User: The target is a cupredoxin domain-containing protein from an unclassified Haladaptatus, possibly just one domain of it: MVQTTTRRRLLQSSGLLFVAATAGCTGGGSDDGGGDGAPAASFTLGGETSGWQGQSPDEIAETTNPTLQLTAGETYELTWENLDGMEHELIIEDGNGSELEATESNDEKGATESITFEATSEMASYYCEYHPEQMRGSVEVSEE
The starting binder is a nanobody: EVQLVESGGGLVQAGGSLRLSCVASGISIDNRPMAWYRQPPGNERDWVATIGRKHADYADSVKGRFTVSRDNAKNTLYLQMNSLEPEDTATYYCWDFGSKIWGQGTLVTVSS

Modelled complex:
């Protein structure tokens, strides 16, 4: 299921530059405890009431509510930037609607929130607590 | 103690209208994110609408027919429901995001 019909008309001149500040390590969970604290991937999204907007990596860029493809047991970082100044909070849930992971919430345009987490095969979707229909994407976890 | 009390439910014919009320105590609803949910008989609660500080957003199934609003002087959240359909039959609940409190619900039955 390739859900990724995207709104390809993003005008990003200033927004992209500001988002780039997060390309670094805005609290990315880089605890390097001895080995390899680095996540397998770092995803960035924009949060707005029309949907979570993929920003990076390229596989999700410009895709609304992109499917996140994860590998069980790997560590990931997920960051979202508030694009519209409305209340948002990203929650990852299992197939029964139970919360597994959550960011903090915010309502400030330009603010960011992040989590670092280990992917589990239970993860099924992610969504905004305040806008659970419009801002909802799938999580697909492979066993590799 | 935060309490939310819904009222205004009842039996209505398809195509009709109802206005639900949610009176809050223990909090001010001014600029406070709140929501309406509904639970159809034998089903899970479904999101209906959110009213935030600046905006209201609606489930696709009710968009254009339902309107959420608030009256700060009465500390009351409203859900205006127009063009009701049998599928709108449910117990309707008010939700406060800040305190994580539900109201006790008010039943709406839409007859064909």
């Amino acid at each position: 299921m390739v859900q990724t019909t995207t709104r390809r008309r993003l005008l990003q001149s200033s927004g992209l530059l500001f988002v780039a500040a997060t390309a670094g390590c805005t609290g990315g969970g880089s605890d390097d405890g001895g080995g390899d604290g680095a996540p397998a991937a770092s995803f960035t999204l924009g949060g707005e009431t029309s949907g979570w907007q993929g920003q990076s990596p390229d596989e999700i860029a410009e895709t609304t509510n992109p499917t996140l493809q994860l590998t069980a047991g790997e560590t990931y970082e997920l960051t979202w930037e508030n694009l519209d100044g409305m209340e948002h909070e990203l929650i990852i849930e299992d197939g029964n609607g139970s919360e597994l992971e959550a960011t903090e919430s915010n309502d400030e345009k330009g603010a960011t929130e992040s989590i670092t987490f280990e992917a589990t095969s239970e993860m099924a979707s992610y969504y905004c607590e305040y806008h659970p229909e419009q801002m909802r994407g799938s999580v697909e976890v492979s066993e590799e | 103690e935060v309490q939310l009390v819904e009222s205004g439910g009842g039996l209505v014919q398809a195509g009709g209208s109802l206005r639900l009320s949610c009176v809050a105590s223990g909090i001010s609803i001014d600029n406070r994110p709140m929501a309406w949910y509904r639970q159809p008989p034998g089903n899970e609660r479904d999101w209906v609408a959110t009213i935030g500080r600046k905006h209201a957003d609606y489930a696709d199934s009710v968009k254009g027919r339902f309107t959420v609003s608030r009256d700060n002087a009465k500390n009351t959240l409203y859900l205006q429901m127009n063009s009701l359909e049998p599928e709108d039959t449910a117990t309707y609940y008010c939700w406060d995001f800040g305190s994580k409190i539900w109201g006790q619900g008010t039943l709406v039955t839409v007859s064909s």
Where do they meet?

Advisor: On target loops, numbering each chain sequentially rather than by an antibody scheme. Binder CDR2 faces target T49, M86, E87, D107, Y130 and H131, while CDR1 and CDR3 gather around target E129 and Y130. Every structure and outcome here is computed, not measured.

User: Binder A59, in CDR2, has no steady target contact. Does A59P make the binder less effective?

Advisor: Yes, it is predicted to be less effective, and no reliable pose emerges. Lost contacts can't explain that, though proline may distort the local backbone. The starting design remains the reference for comparison.

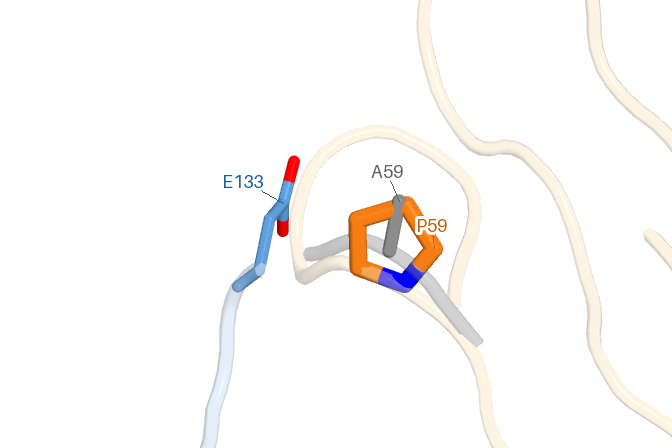
A59P overlaid on the reference pose near target E133, with the old side chain gray, the new one orange and target residues blue. These views use one predicted model apiece and draw its polar contacts as dashes; some don't hold up in repeat predictions, and the text doesn't count them.

User: Binder P33, in CDR1, rests against target Y130. Would P33L lose grip?

Advisor: Yes, its predicted grip loosens, with no dependable placement on the target. Leucine is hydrophobic too, but may lack the shape or rigidity needed beside that tyrosine.

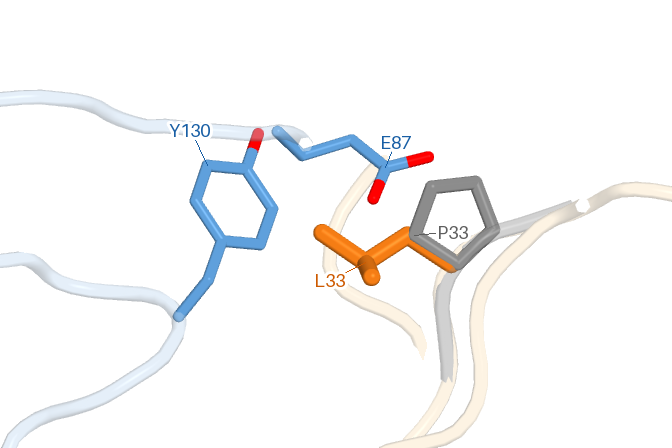
P33L overlaid on the reference pose, with target E87 and Y130.

User: Does P33G, at that same Y130 contact, make it bind better?

Advisor: No, it is predicted to bind worse, again without a clear pose. Glycine removes the packing surface and frees the backbone, so bulk alone probably isn't the issue.

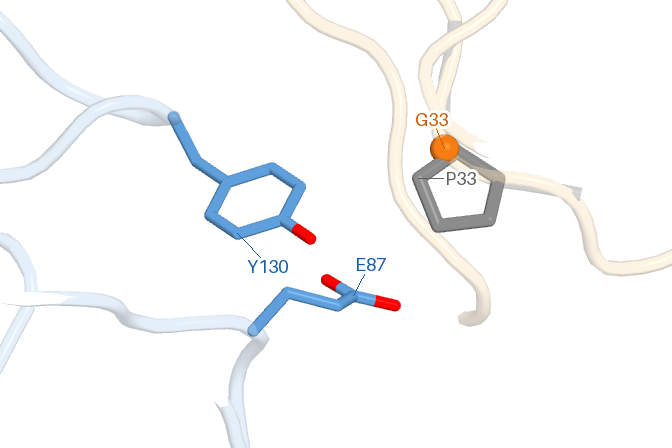
P33G overlaid on the reference pose, with target E87 and Y130.

User: What happens when P33R puts arginine against target Y130?

Advisor: Predicted binding deteriorates, and the pose is uncertain. Hydrophobic, tiny and charged replacements all fall short, suggesting that proline's compact, rigid ring matters. P33 stays.

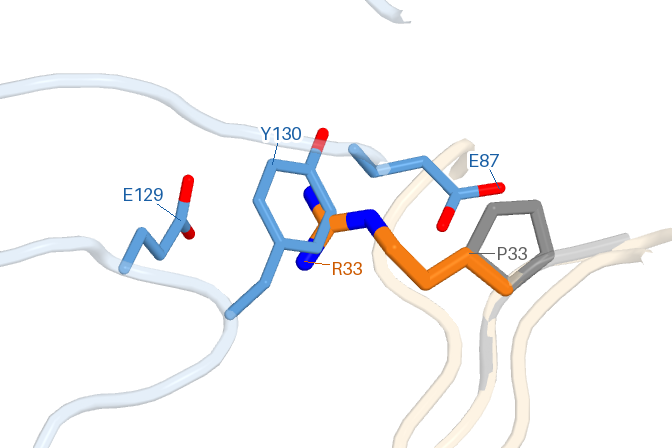
P33R overlaid on the reference pose, with target E87, E129 and Y130.

User: Binder F97, in CDR3, packs against target E129 and Y130. Is F97P beneficial, detrimental or neutral?

Advisor: Detrimental, by prediction. No convincing complex forms, perhaps because proline gives up the broad aromatic face and constrains the loop.

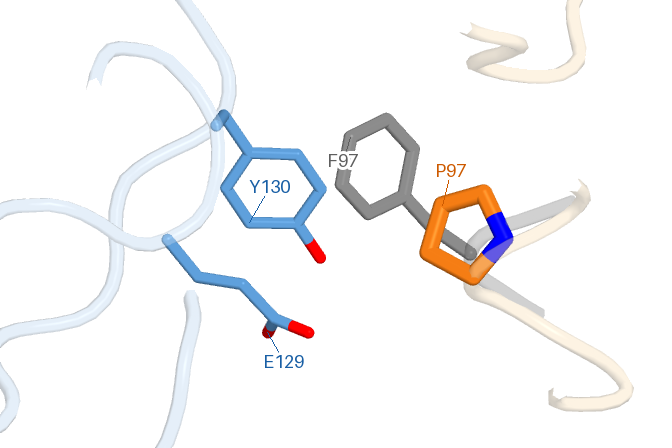
F97P overlaid on the reference pose, with target E129 and Y130.

User: Does F97R, at the same E129 and Y130 contact, make the binder less effective?

Advisor: Yes, predicted binding falls, and the binder finds no settled position. Arginine could in principle pair with the glutamate, but aromatic packing seems more valuable here.

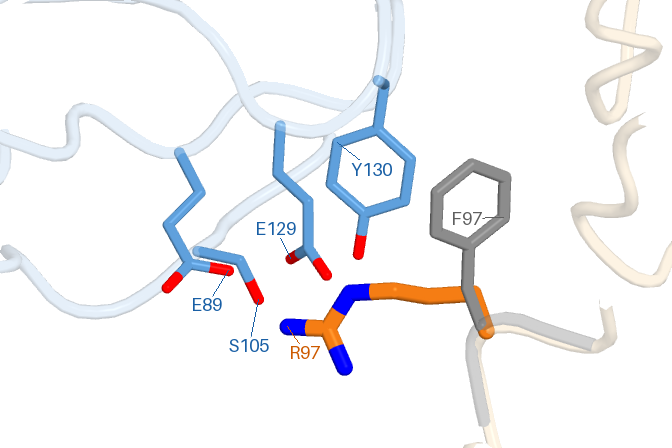
F97R overlaid on the reference pose, with target E89, S105, E129 and Y130.

User: Next door, binder G98 makes no lasting target contact. Would G98E lose grip?

Advisor: No, its grip is predicted to tighten. E98 makes no lasting contact either, so the interface doesn't explain the gain; replacing glycine might steady CDR3. This variant becomes the reference.

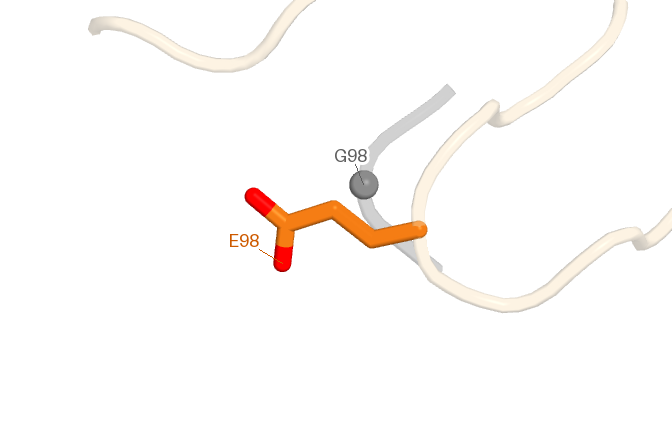
G98E, with no target residue close enough to draw.

User: Binder G52, in CDR2, only grazes target E87. Does adding G52E improve binding?

Advisor: Yes, predicted binding goes up. E52 packs against target M86 and E87 and hydrogen-bonds to the E87 backbone, although the two negative charges sit close together. Binder R53 gives up its salt bridge and backbone hydrogen bond to E87 and bonds to the backbone of target G85, while binder P33 loses touch with E87. The new contacts apparently outweigh those costs. The reference is now G52E+G98E.

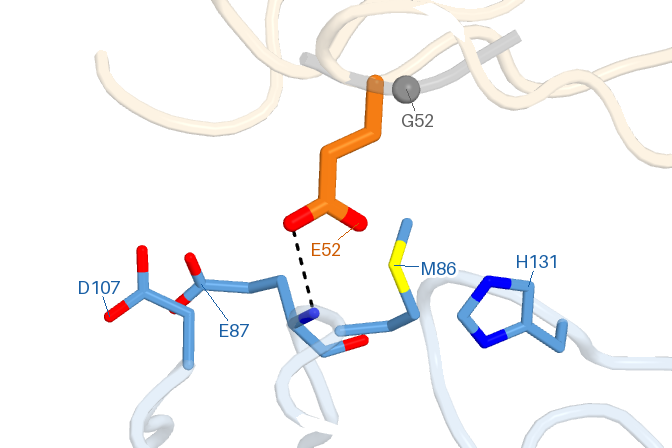
G52E with target M86, E87, D107 and H131.

User: Binder I29, in CDR1, has no consistent target contact. What happens with I29V?

Advisor: Predicted binding stays about level. V29 doesn't engage the target either, so trimming one carbon probably matters little. The reference keeps I29.

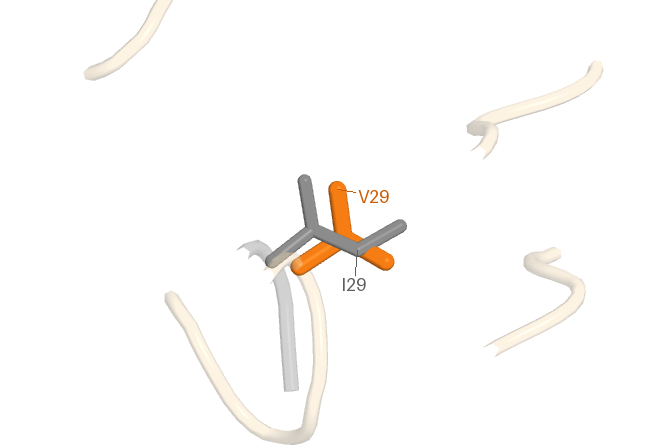
I29V, with no target residue within drawing range.

User: Binder A59 now brushes target E133. Is A59Y beneficial, detrimental or neutral?

Advisor: It is predicted to be detrimental. Y59 does pack against E133, but the binder shifts, possibly compromising the fit elsewhere. Considering proline's result too, a small residue that leaves the backbone undisturbed seems preferable, and A59 stays.

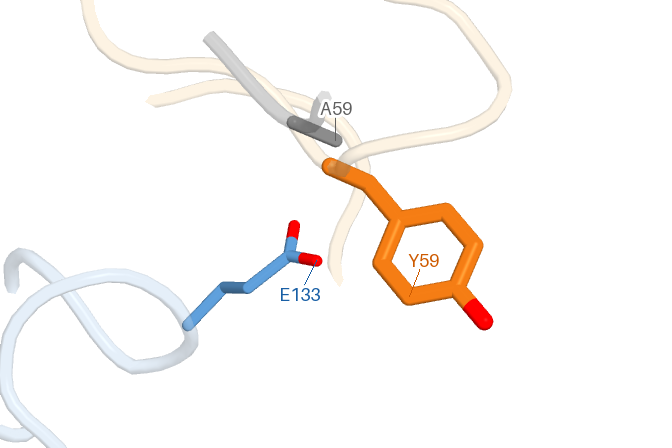
A59Y with target E133.

User: Binder F97 still lies against target E129 and Y130. Does F97R make this reference less effective?

Advisor: Yes, far less effective in the prediction, with no trustworthy pose. The two added glutamates evidently don't make up for losing the ring.

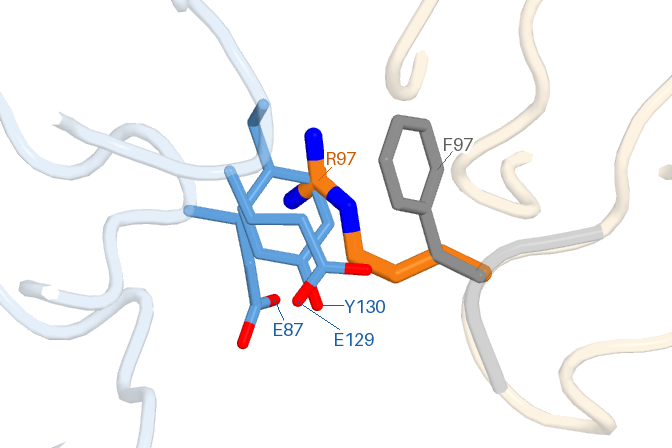
F97R overlaid on the reference pose, with target E87, E129 and Y130.

User: Binder Y58, in CDR2, hydrogen-bonds through its backbone to target Q134. Would Y58F lose grip?

Advisor: No, its predicted grip is about the same. F58 keeps the bond, which doesn't involve the hydroxyl. The close approach of like charges on binder E52 and target E87 also disappears, without evident benefit. The reference keeps Y58.

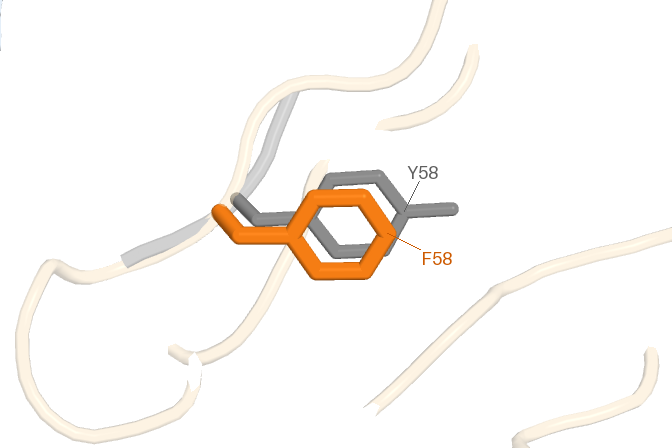
Y58F, with no target residue near enough to show.

User: Binder T50, in CDR2, packs against target Y130 and hydrogen-bonds to its backbone. Does T50L bind better?

Advisor: No, it is predicted to bind far worse and has no credible pose. Leucine lacks threonine's hydroxyl and is larger, so it probably both loses the bond and crowds the site. T50 stays.

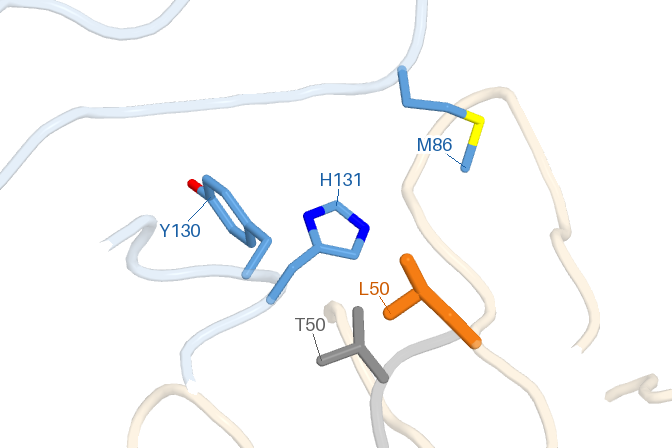
T50L with target M86, Y130 and H131.

User: Binder D57, also in CDR2, leans on target H131. What happens with D57I?

Advisor: Predicted binding improves. The pose adjusts, and I57 packs against target T49, H131 and Q134. Binder E52 gains a hydrogen bond to H131, and its charge no longer sits close to target E87. A branched hydrophobic side chain likely covers this patch better than a carboxylate, which is costly to bury. D57I joins the reference.

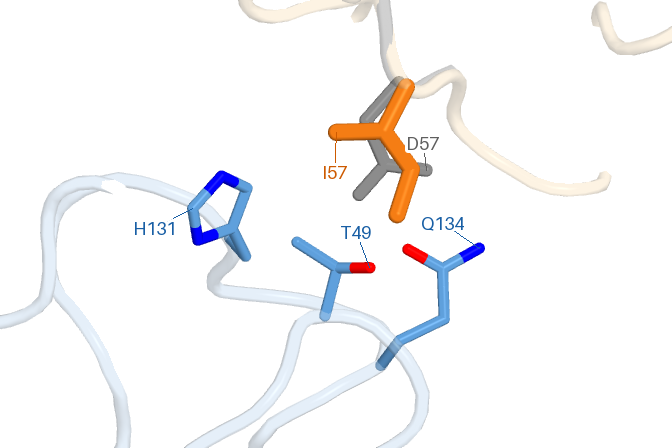
D57I with target T49, H131 and Q134.

User: Binder E52 now packs against target M86 and hydrogen-bonds to H131 and the E87 backbone. Is E52R beneficial, detrimental or neutral?

Advisor: Strongly detrimental, by prediction, leaving no reliable pose. A positive charge near target E87 sounds attractive, but arginine is longer and its side chain cannot accept hydrogen bonds as glutamate does. Local fit probably outweighs charge matching, and E52 stays.

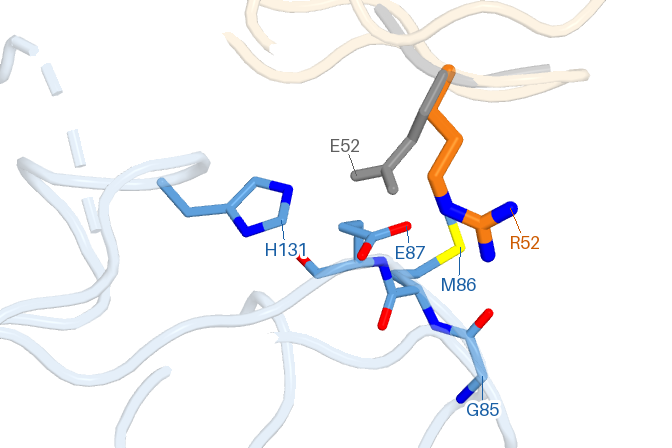
E52R overlaid on the reference pose, with target G85, M86, E87 and H131.

User: Binder I29 still has no steady contact. Does I29V make the current reference less effective?

Advisor: No, it is predicted to be about equally effective. The pose moves, but V29 still doesn't engage the target, which probably explains the indifference. The reference is unchanged.

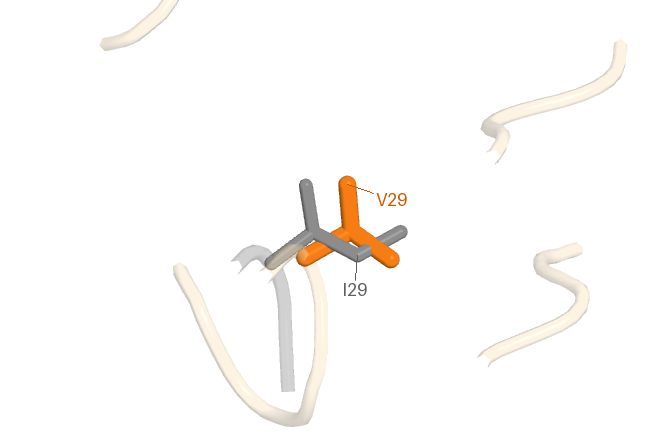
I29V, with no target residue close enough to appear.

User: Binder F97 now packs against target L11 as well as E129 and Y130. Would F97I lose grip?

Advisor: Yes, its predicted grip loosens sharply, and no well-defined pose remains. Isoleucine keeps the hydrophobicity, so together with proline and arginine it points to a need for phenylalanine's flat ring.

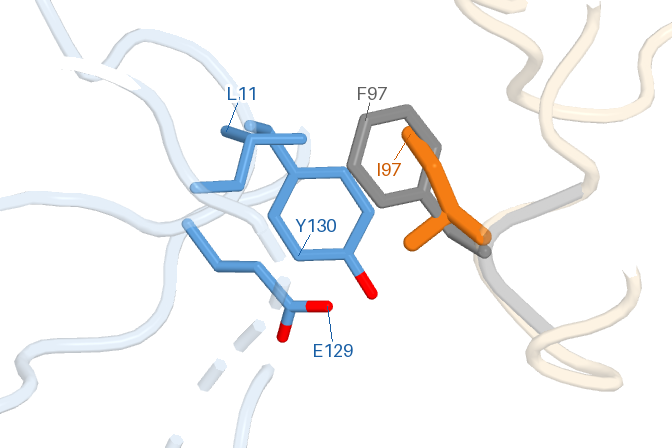
F97I overlaid on the reference pose, with target L11, E129 and Y130.

User: Which design comes out best overall?

Advisor: G52E+D57I+G98E, which has a confidently modelled interface and is predicted to bind far better than the start: EVQLVESGGGLVQAGGSLRLSCVASGISIDNRPMAWYRQPPGNERDWVATIERKHAIYADSVKGRFTVSRDNAKNTLYLQMNSLEPEDTATYYCWDFESKIWGQGTLVTVSS

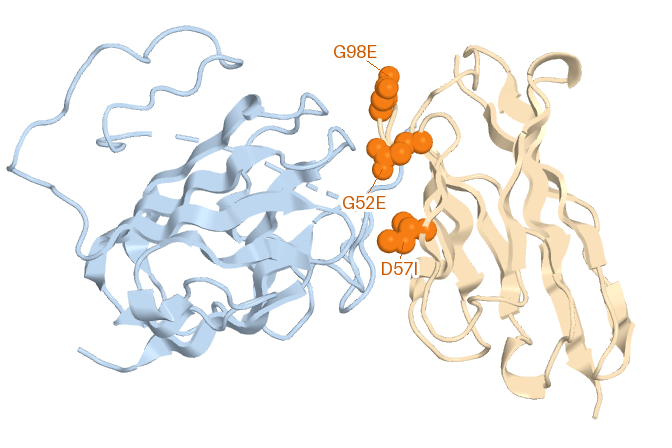
The final complex, with the target pale blue, the binder pale orange and side chains that differ from the start as orange spheres.

User: What does this target want from a binder?

Advisor: The predictions favor enclosing target Y130 with a rigid proline at binder position 33, a small hydrogen-bonding threonine at 50 and an aromatic ring at 97. In CDR2 they favor glutamate at 52, bonding to target H131 and the E87 backbone, and hydrophobic isoleucine at 57, covering target T49, H131 and Q134. Glutamate at binder 98 also helps, for no reason visible in the contacts.

Other modelled contacts go untested by mutation. Binder R53 and K100 form salt bridges with target D107 and E129, respectively. Binder H55 packs against target M86, and framework residues Y37, W47 and W102 meet target L11, P132 with E133, and Q12, in that order.

Binder positions 29 and 58 tolerate the conservative swaps tried. The predictions argue against replacing binder P33 or F97, placing leucine at 50, or putting proline or tyrosine at 59. They also discourage adding arginine just because the site is acidic: at binder positions 33, 52 and 97, it lowers predicted binding every time.